Substitutions in a minibinder against a cupin domain-containing protein

The target was a cupin domain-containing protein with this sequence: MSIETSRPVQQRTVETVSARAVTDEGAAQIQIREVFTGKDGAPTFAMRRFDVAPGGHTPFHVHAWEHEVYILDGEGELRLEDGVRPFKKGDALMVPAGVRHQFAGTQRGSLQFLCMIPVQENC

The starting design was an 87-residue minibinder: QLSAAEEFARFLREGKRDFARLLRELKELAKKGKISRSEARRAAENFLRNFEAAYRRLAKKNGLSEAEFRRFYDAFFREFLRLFSSQ

Every structure and every change in binding reported here is a prediction, and none was measured.

The first variant, E25L/A43M, altered two helices of the binder. E25, on helix 1, lay against the target's H63 and hydrogen-bonded to the backbone of its A64, while A43, on helix 2, touched target A97. The variant ranked far worse than the starting design, which remained the baseline, and the model could not place it reliably. Leucine cannot make a side-chain hydrogen bond, and methionine may have crowded A97, but either substitution could have been responsible.

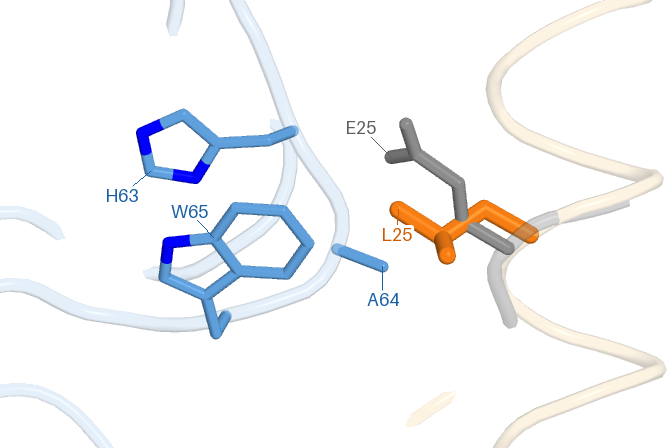
E25L laid onto the earlier pose near target H63, A64 and W65, with the old side chain gray, the new one orange and the target's residues blue. Only one of the repeated predictions is pictured each time, with dashes for its possible hydrogen bonds; the text follows the consensus of the predictions, so the two can differ.

K34E reversed the charge of a binder loop residue that only grazed target V119. The predicted effect was negative. The glutamate found no lasting partner. It may have been repelled by the target's nearby E121, although no contact demonstrated this.

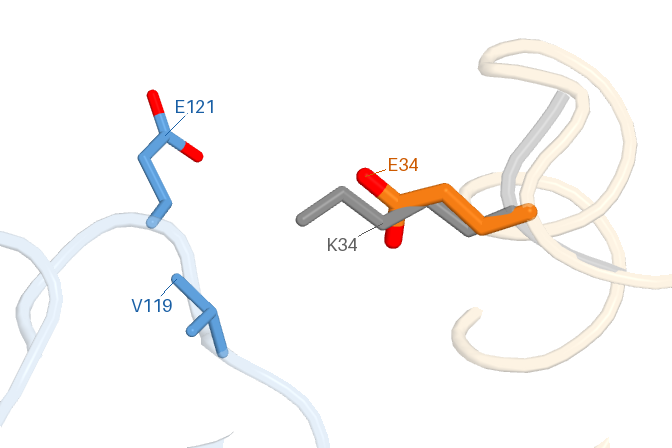
K34E with target V119 and E121.

L26Y/K34N changed the same loop lysine along with L26, which rested on target A64 from helix 1. By the model, this variant was much less likely to bind, and its position on the target became uncertain. A tyrosine could be too bulky beside A64, though its effect could not be separated from the loss of the lysine.

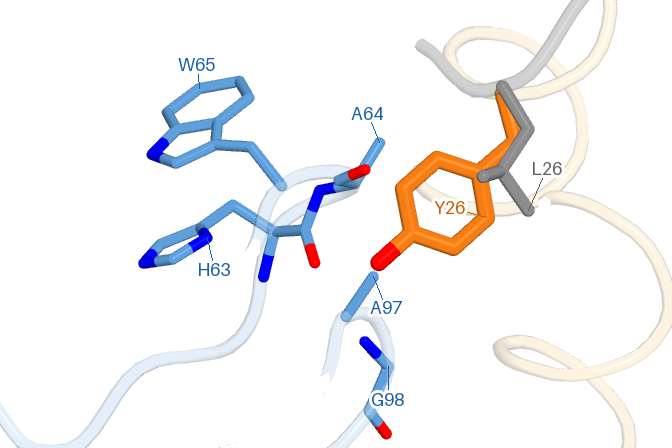
L26Y laid onto the earlier pose, with target H63, A64, W65, A97 and G98.

In D18Y/F47S, the binder's D18 had formed a salt bridge with target R100. F47, on helix 2, had covered target V62 and shared a backbone-to-backbone hydrogen bond with target G98. The pair scored far below the baseline and yielded no trustworthy complex. Removing a charge pair and a large hydrophobic contact together offered two plausible causes.

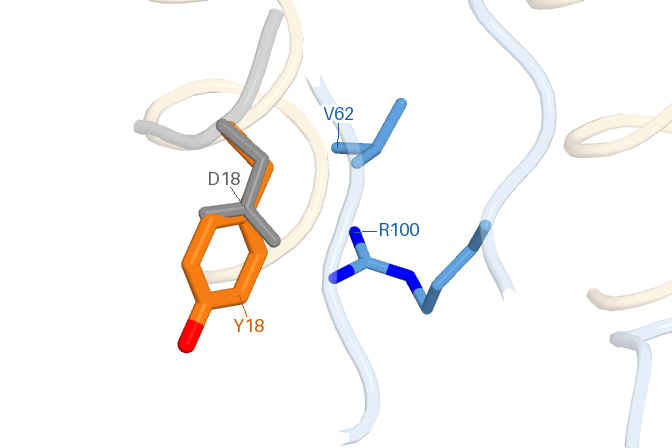
D18Y laid onto the earlier pose beside target V62 and R100.

L22M replaced a helix 1 leucine nestled among the target's H63, A64 and G98. It was inferior by the score, and the model was unsure where the binder sat. Methionine is also hydrophobic, but it is unbranched and more flexible, so it may have filled this space less snugly.

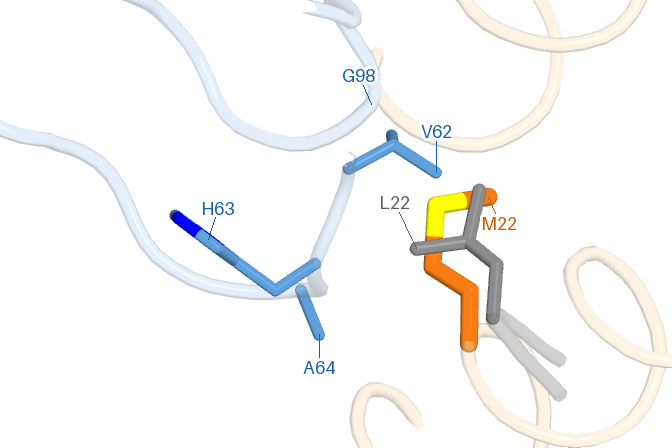
L22M among target V62, H63, A64 and G98.

R21Y/E25A changed two binder residues that hydrogen-bonded to the target's backbone, R21 at V62 and E25 at A64. The predicted effect was strongly negative, with no dependable binding geometry. Alanine has no polar tip and tyrosine has a very different shape from arginine, so both bonds may have been lost. Their separate importance remained unknown.

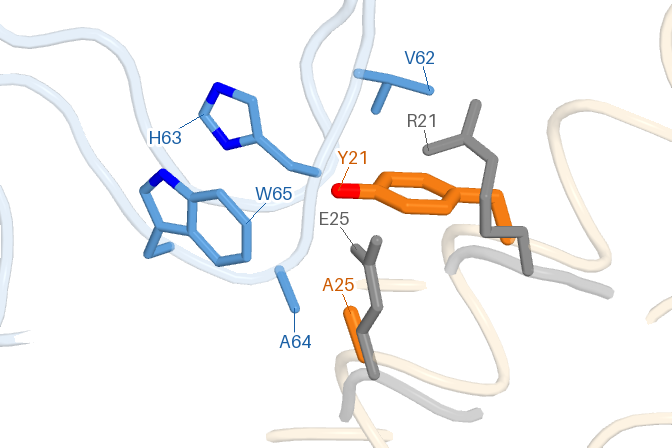
R21Y and E25A laid onto the earlier pose along target V62, H63, A64 and W65.

R21M/L22H again replaced the arginine that reached the backbone of target V62, now with the neighboring leucine that met target H63, A64 and G98. This variant ranked far worse and could not be docked with confidence. Methionine cannot donate arginine's hydrogen bond, and histidine brings polar atoms into a spot that had held leucine. Either might have unsettled the interface.

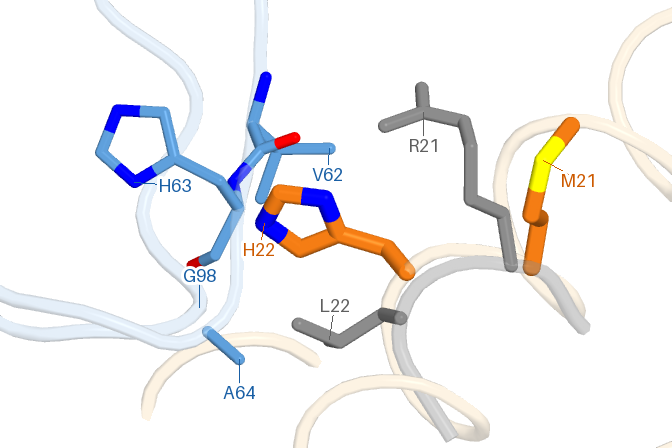
R21M and L22H laid onto the earlier pose near target V62, H63, A64 and G98.

D18E lengthened the binder's salt-bridge partner for target R100 by one methylene group. The model judged it far less likely to bind and found no reliable placement. Since the charge was preserved, the result suggested that reach and geometry mattered here too.

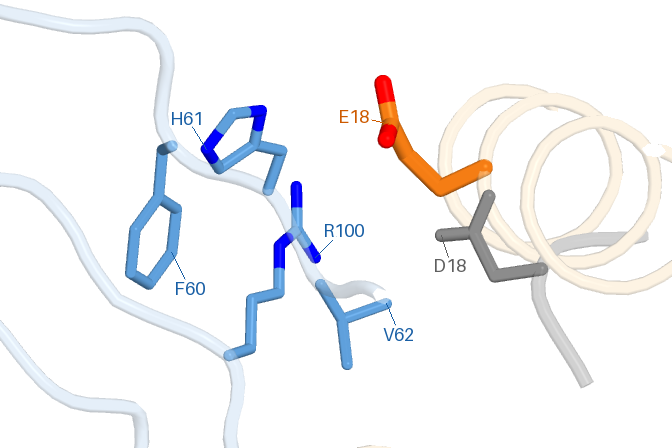
D18E with target F60, H61, V62 and R100.

E25Q exchanged an acid for an amide at the binder position that touched target H63 and bonded to the backbone of A64. It scored above the starting design and became the baseline. Q25 kept both interactions and added contact with target W65, although the binder's R21 lost its hydrogen bond to V62. Glutamine has nearly the shape of glutamate, but it can donate as well as accept hydrogen bonds and costs less to shield from water, which probably suited this backbone and its aromatic neighbors.

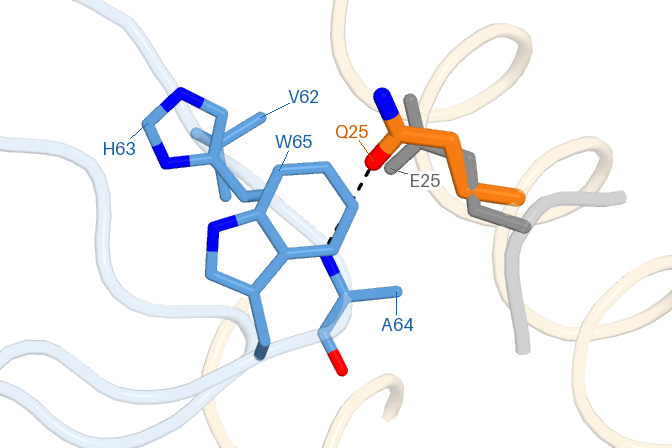
E25Q beside target V62, H63, A64 and W65.

L22F was made in the new baseline, where the binder's L22 contacted target V62, H63, A64 and G98. The variant was far inferior by the score, and its docking was uncertain. The larger ring may have been hard to accommodate in this particular arrangement of the interface.

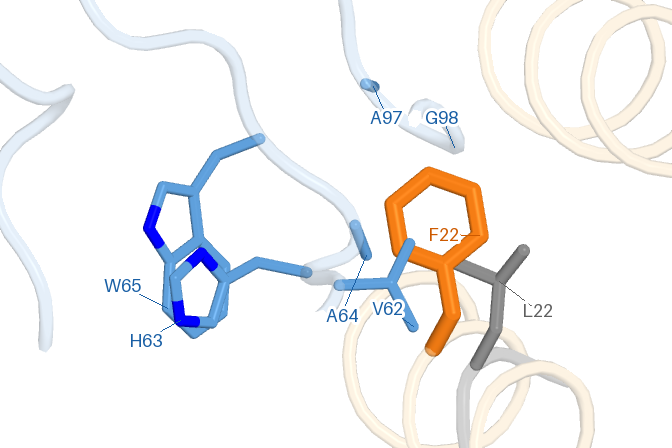
L22F laid onto the earlier pose, with target V62, H63, A64, W65, A97 and G98.

F47T/N50Q changed two positions on helix 2. F47 now lay against target R100 as well as V62 and kept its backbone bond to G98, whereas N50 only brushed target E81, D82 and V99. The predicted effect was large and negative, and no convincing complex emerged. Losing the ring seemed the likelier cause, given its more substantial contacts, but the longer glutamine could have contributed.

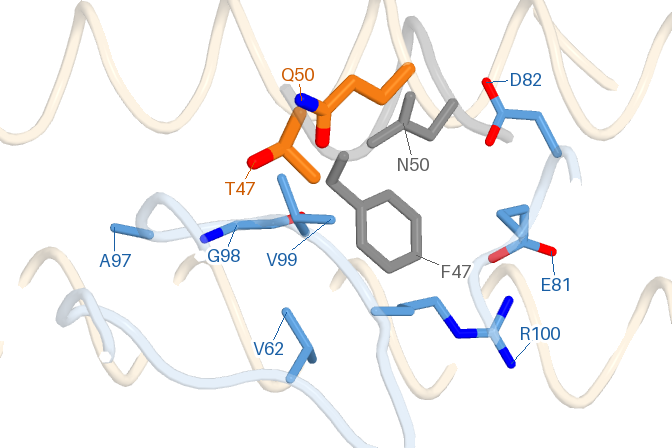
F47T and N50Q laid onto the earlier pose near target V62, E81, D82 and A97 through R100.

A54G removed a helix 2 methyl group that pressed against target E81. The variant ranked better and was carried forward with E25Q. G54 made only faint contact with E81, but the binder's A53 gained contact with target D82. Glycine usually destabilizes a helix, so the benefit may have come from letting the helix settle differently against this acidic loop.

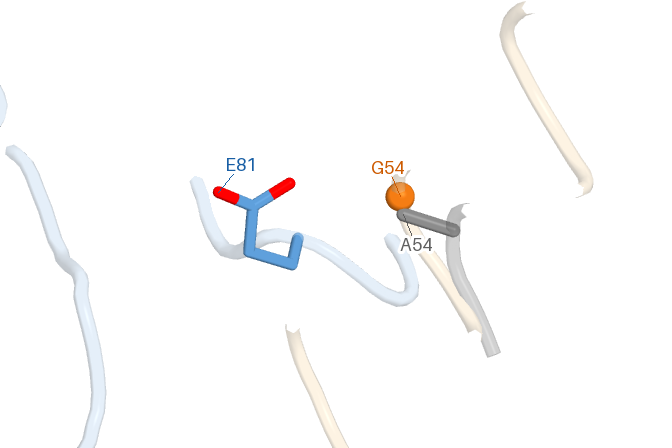
A54G next to target E81.

E14M replaced a helix 1 glutamate that just skimmed target R100. It scored far below the baseline. The methionine made no persistent contact, and the binder shifted on the target. Losing a weak attraction to R100 might have mattered in this background, but so marginal a contact did not explain the size of the drop.

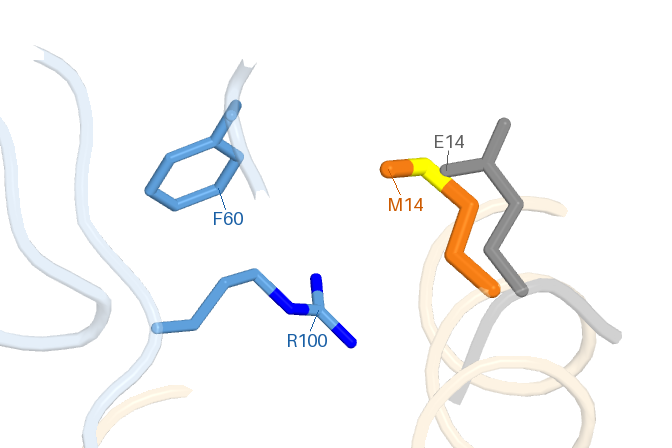
E14M with target F60 and R100.

G63P/L83F altered the binder's G63, in a loop, and L83, on helix 3, neither of which had regular contact with the target. By the model, the variant was more likely to bind, and both substitutions joined the baseline. The new residues also stayed clear of the target, but helix 2 changed its contacts. N50 settled against target V99, A53 reached target E81, and R57 formed a salt bridge with E81, while F47 lost contact with R100. A stiffer loop or a better-filled binder core could have adjusted the helix indirectly, and neither substitution could be credited alone.

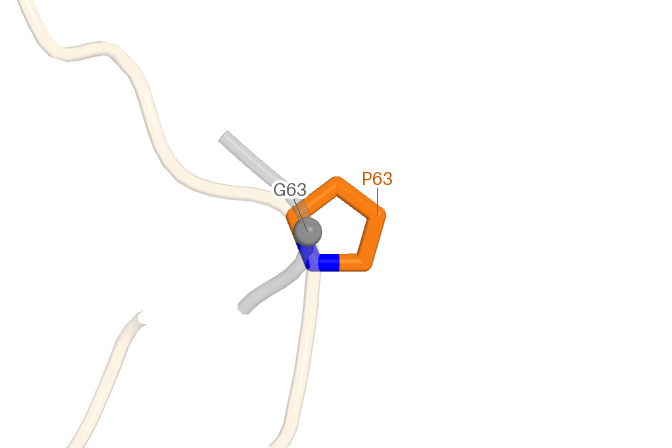
G63P, with the old binder laid onto the new pose and no target residue close enough to be drawn.

E14M was then made in this baseline, where the binder's E14 still only skimmed target R100. This time the predicted effect was neutral, and the substitution was not kept. M14 made the same light contact. The glutamate was therefore not essential in itself, and the earlier drop appeared to depend on the rest of the binder.

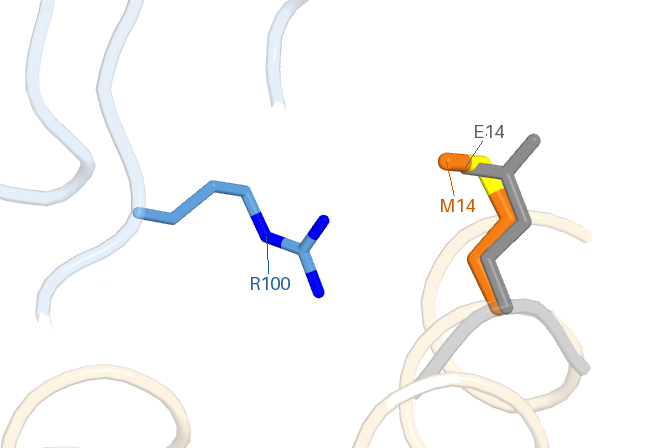
E14M near target R100.

L22F also returned, replacing a leucine that now touched target H63, A64 and G98. It ranked about level with the baseline, which kept its leucine. F22 met the same target residues, while the binder's A53 lost contact with target D82. The background containing A54G and G63P/L83F apparently tolerated a ring here, without gaining from it.

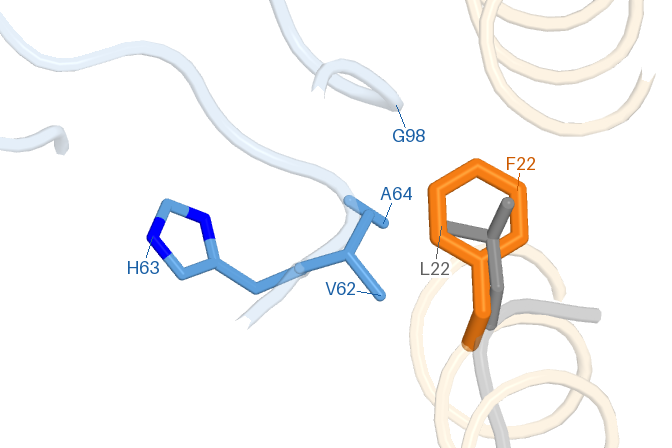
L22F among target V62, H63, A64 and G98.

F84V shrank a helix 3 residue that had no sustained contact with the target. The variant scored about the same as the baseline and was not adopted. Valine likewise stayed off the interface, so the predicted binding seemed not to depend on a large side chain here.

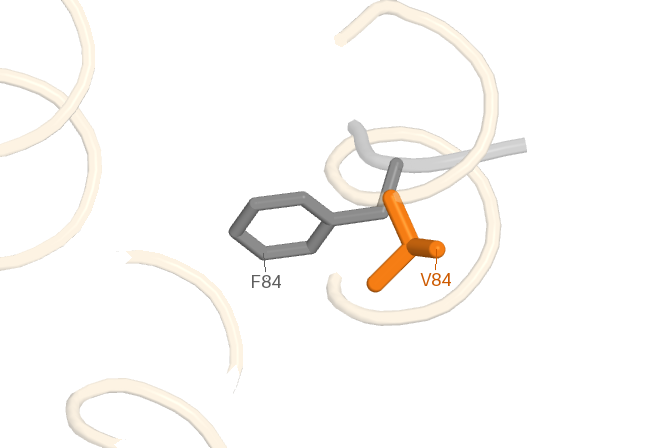
F84V, with no target residue close enough to be drawn.

F47D put an acid in place of the binder's ring that covered target V62, at the position whose backbone bonded to target G98. It was far inferior by the score and was discarded. D47 kept the backbone bond and formed a salt bridge with target R100, while the binder's N50 gained a hydrogen bond to the G98 backbone and contact with R100. The contact with V62 was gone, however. The added polar interactions apparently could not replace that hydrophobic cover, a reading consistent with the earlier variants containing F47S and F47T.

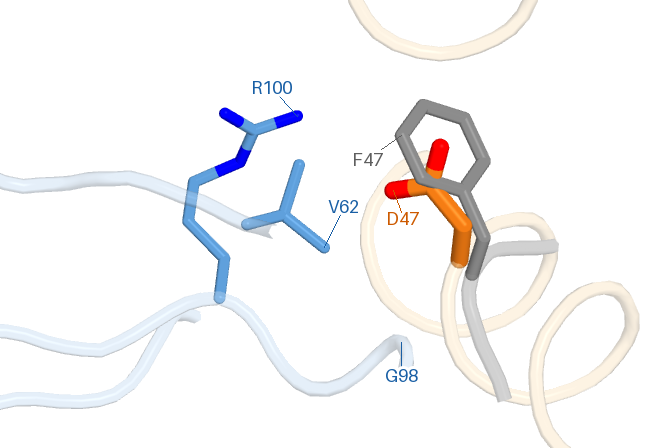
F47D with target V62, G98 and R100.

The best design carried E25Q/A54G/G63P/L83F. It ranked far better than the start and had a confidently predicted interface, in which R21 again bonded to the backbone of target V62. Its sequence was: QLSAAEEFARFLREGKRDFARLLRQLKELAKKGKISRSEARRAAENFLRNFEAGYRRLAKKNPLSEAEFRRFYDAFFREFLRFFSSQ

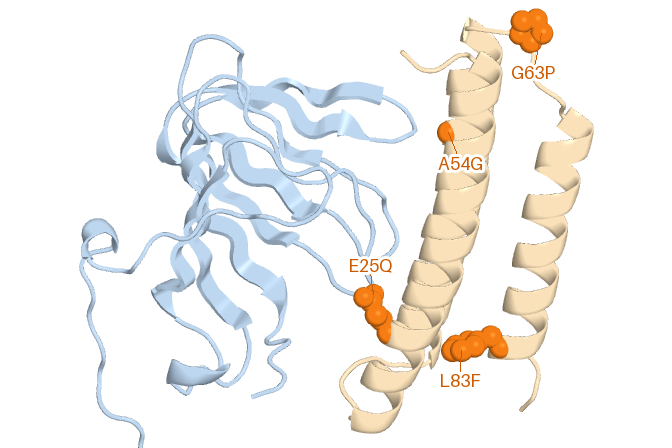
The final complex, with the target pale blue, the binder pale orange and the side chains that differ from the start as orange spheres.

The predictions favored a binder that laid two helices across the target's loops, combining hydrophobic cover with hydrogen bonds to the backbone. On helix 1, they favored the short acid D18 opposite target R100, and the neutral amide Q25 against target H63, A64 and W65. Leucine at binder position 22 was the dependable choice beside target H63, A64 and G98, with phenylalanine tolerated only in the later background. Binder R21 reached the V62 backbone, and L26 and L29 covered target A64, although none was tested alone.

On helix 2, the predictions favored the large hydrophobic F47 over target V62. Binder A43 and N46 met the target loop around A97, with N46 bonding to its backbone, while N50, A53 and R57 engaged the acidic loop at target E81 and D82. Glycine was preferred to alanine at position 54, and P63 with F83 helped as a pair from outside the interface. The changes to avoid, by the model, were small or polar residues at binder position 47, a longer acid at 18, methionine at 22 and an acid at 34.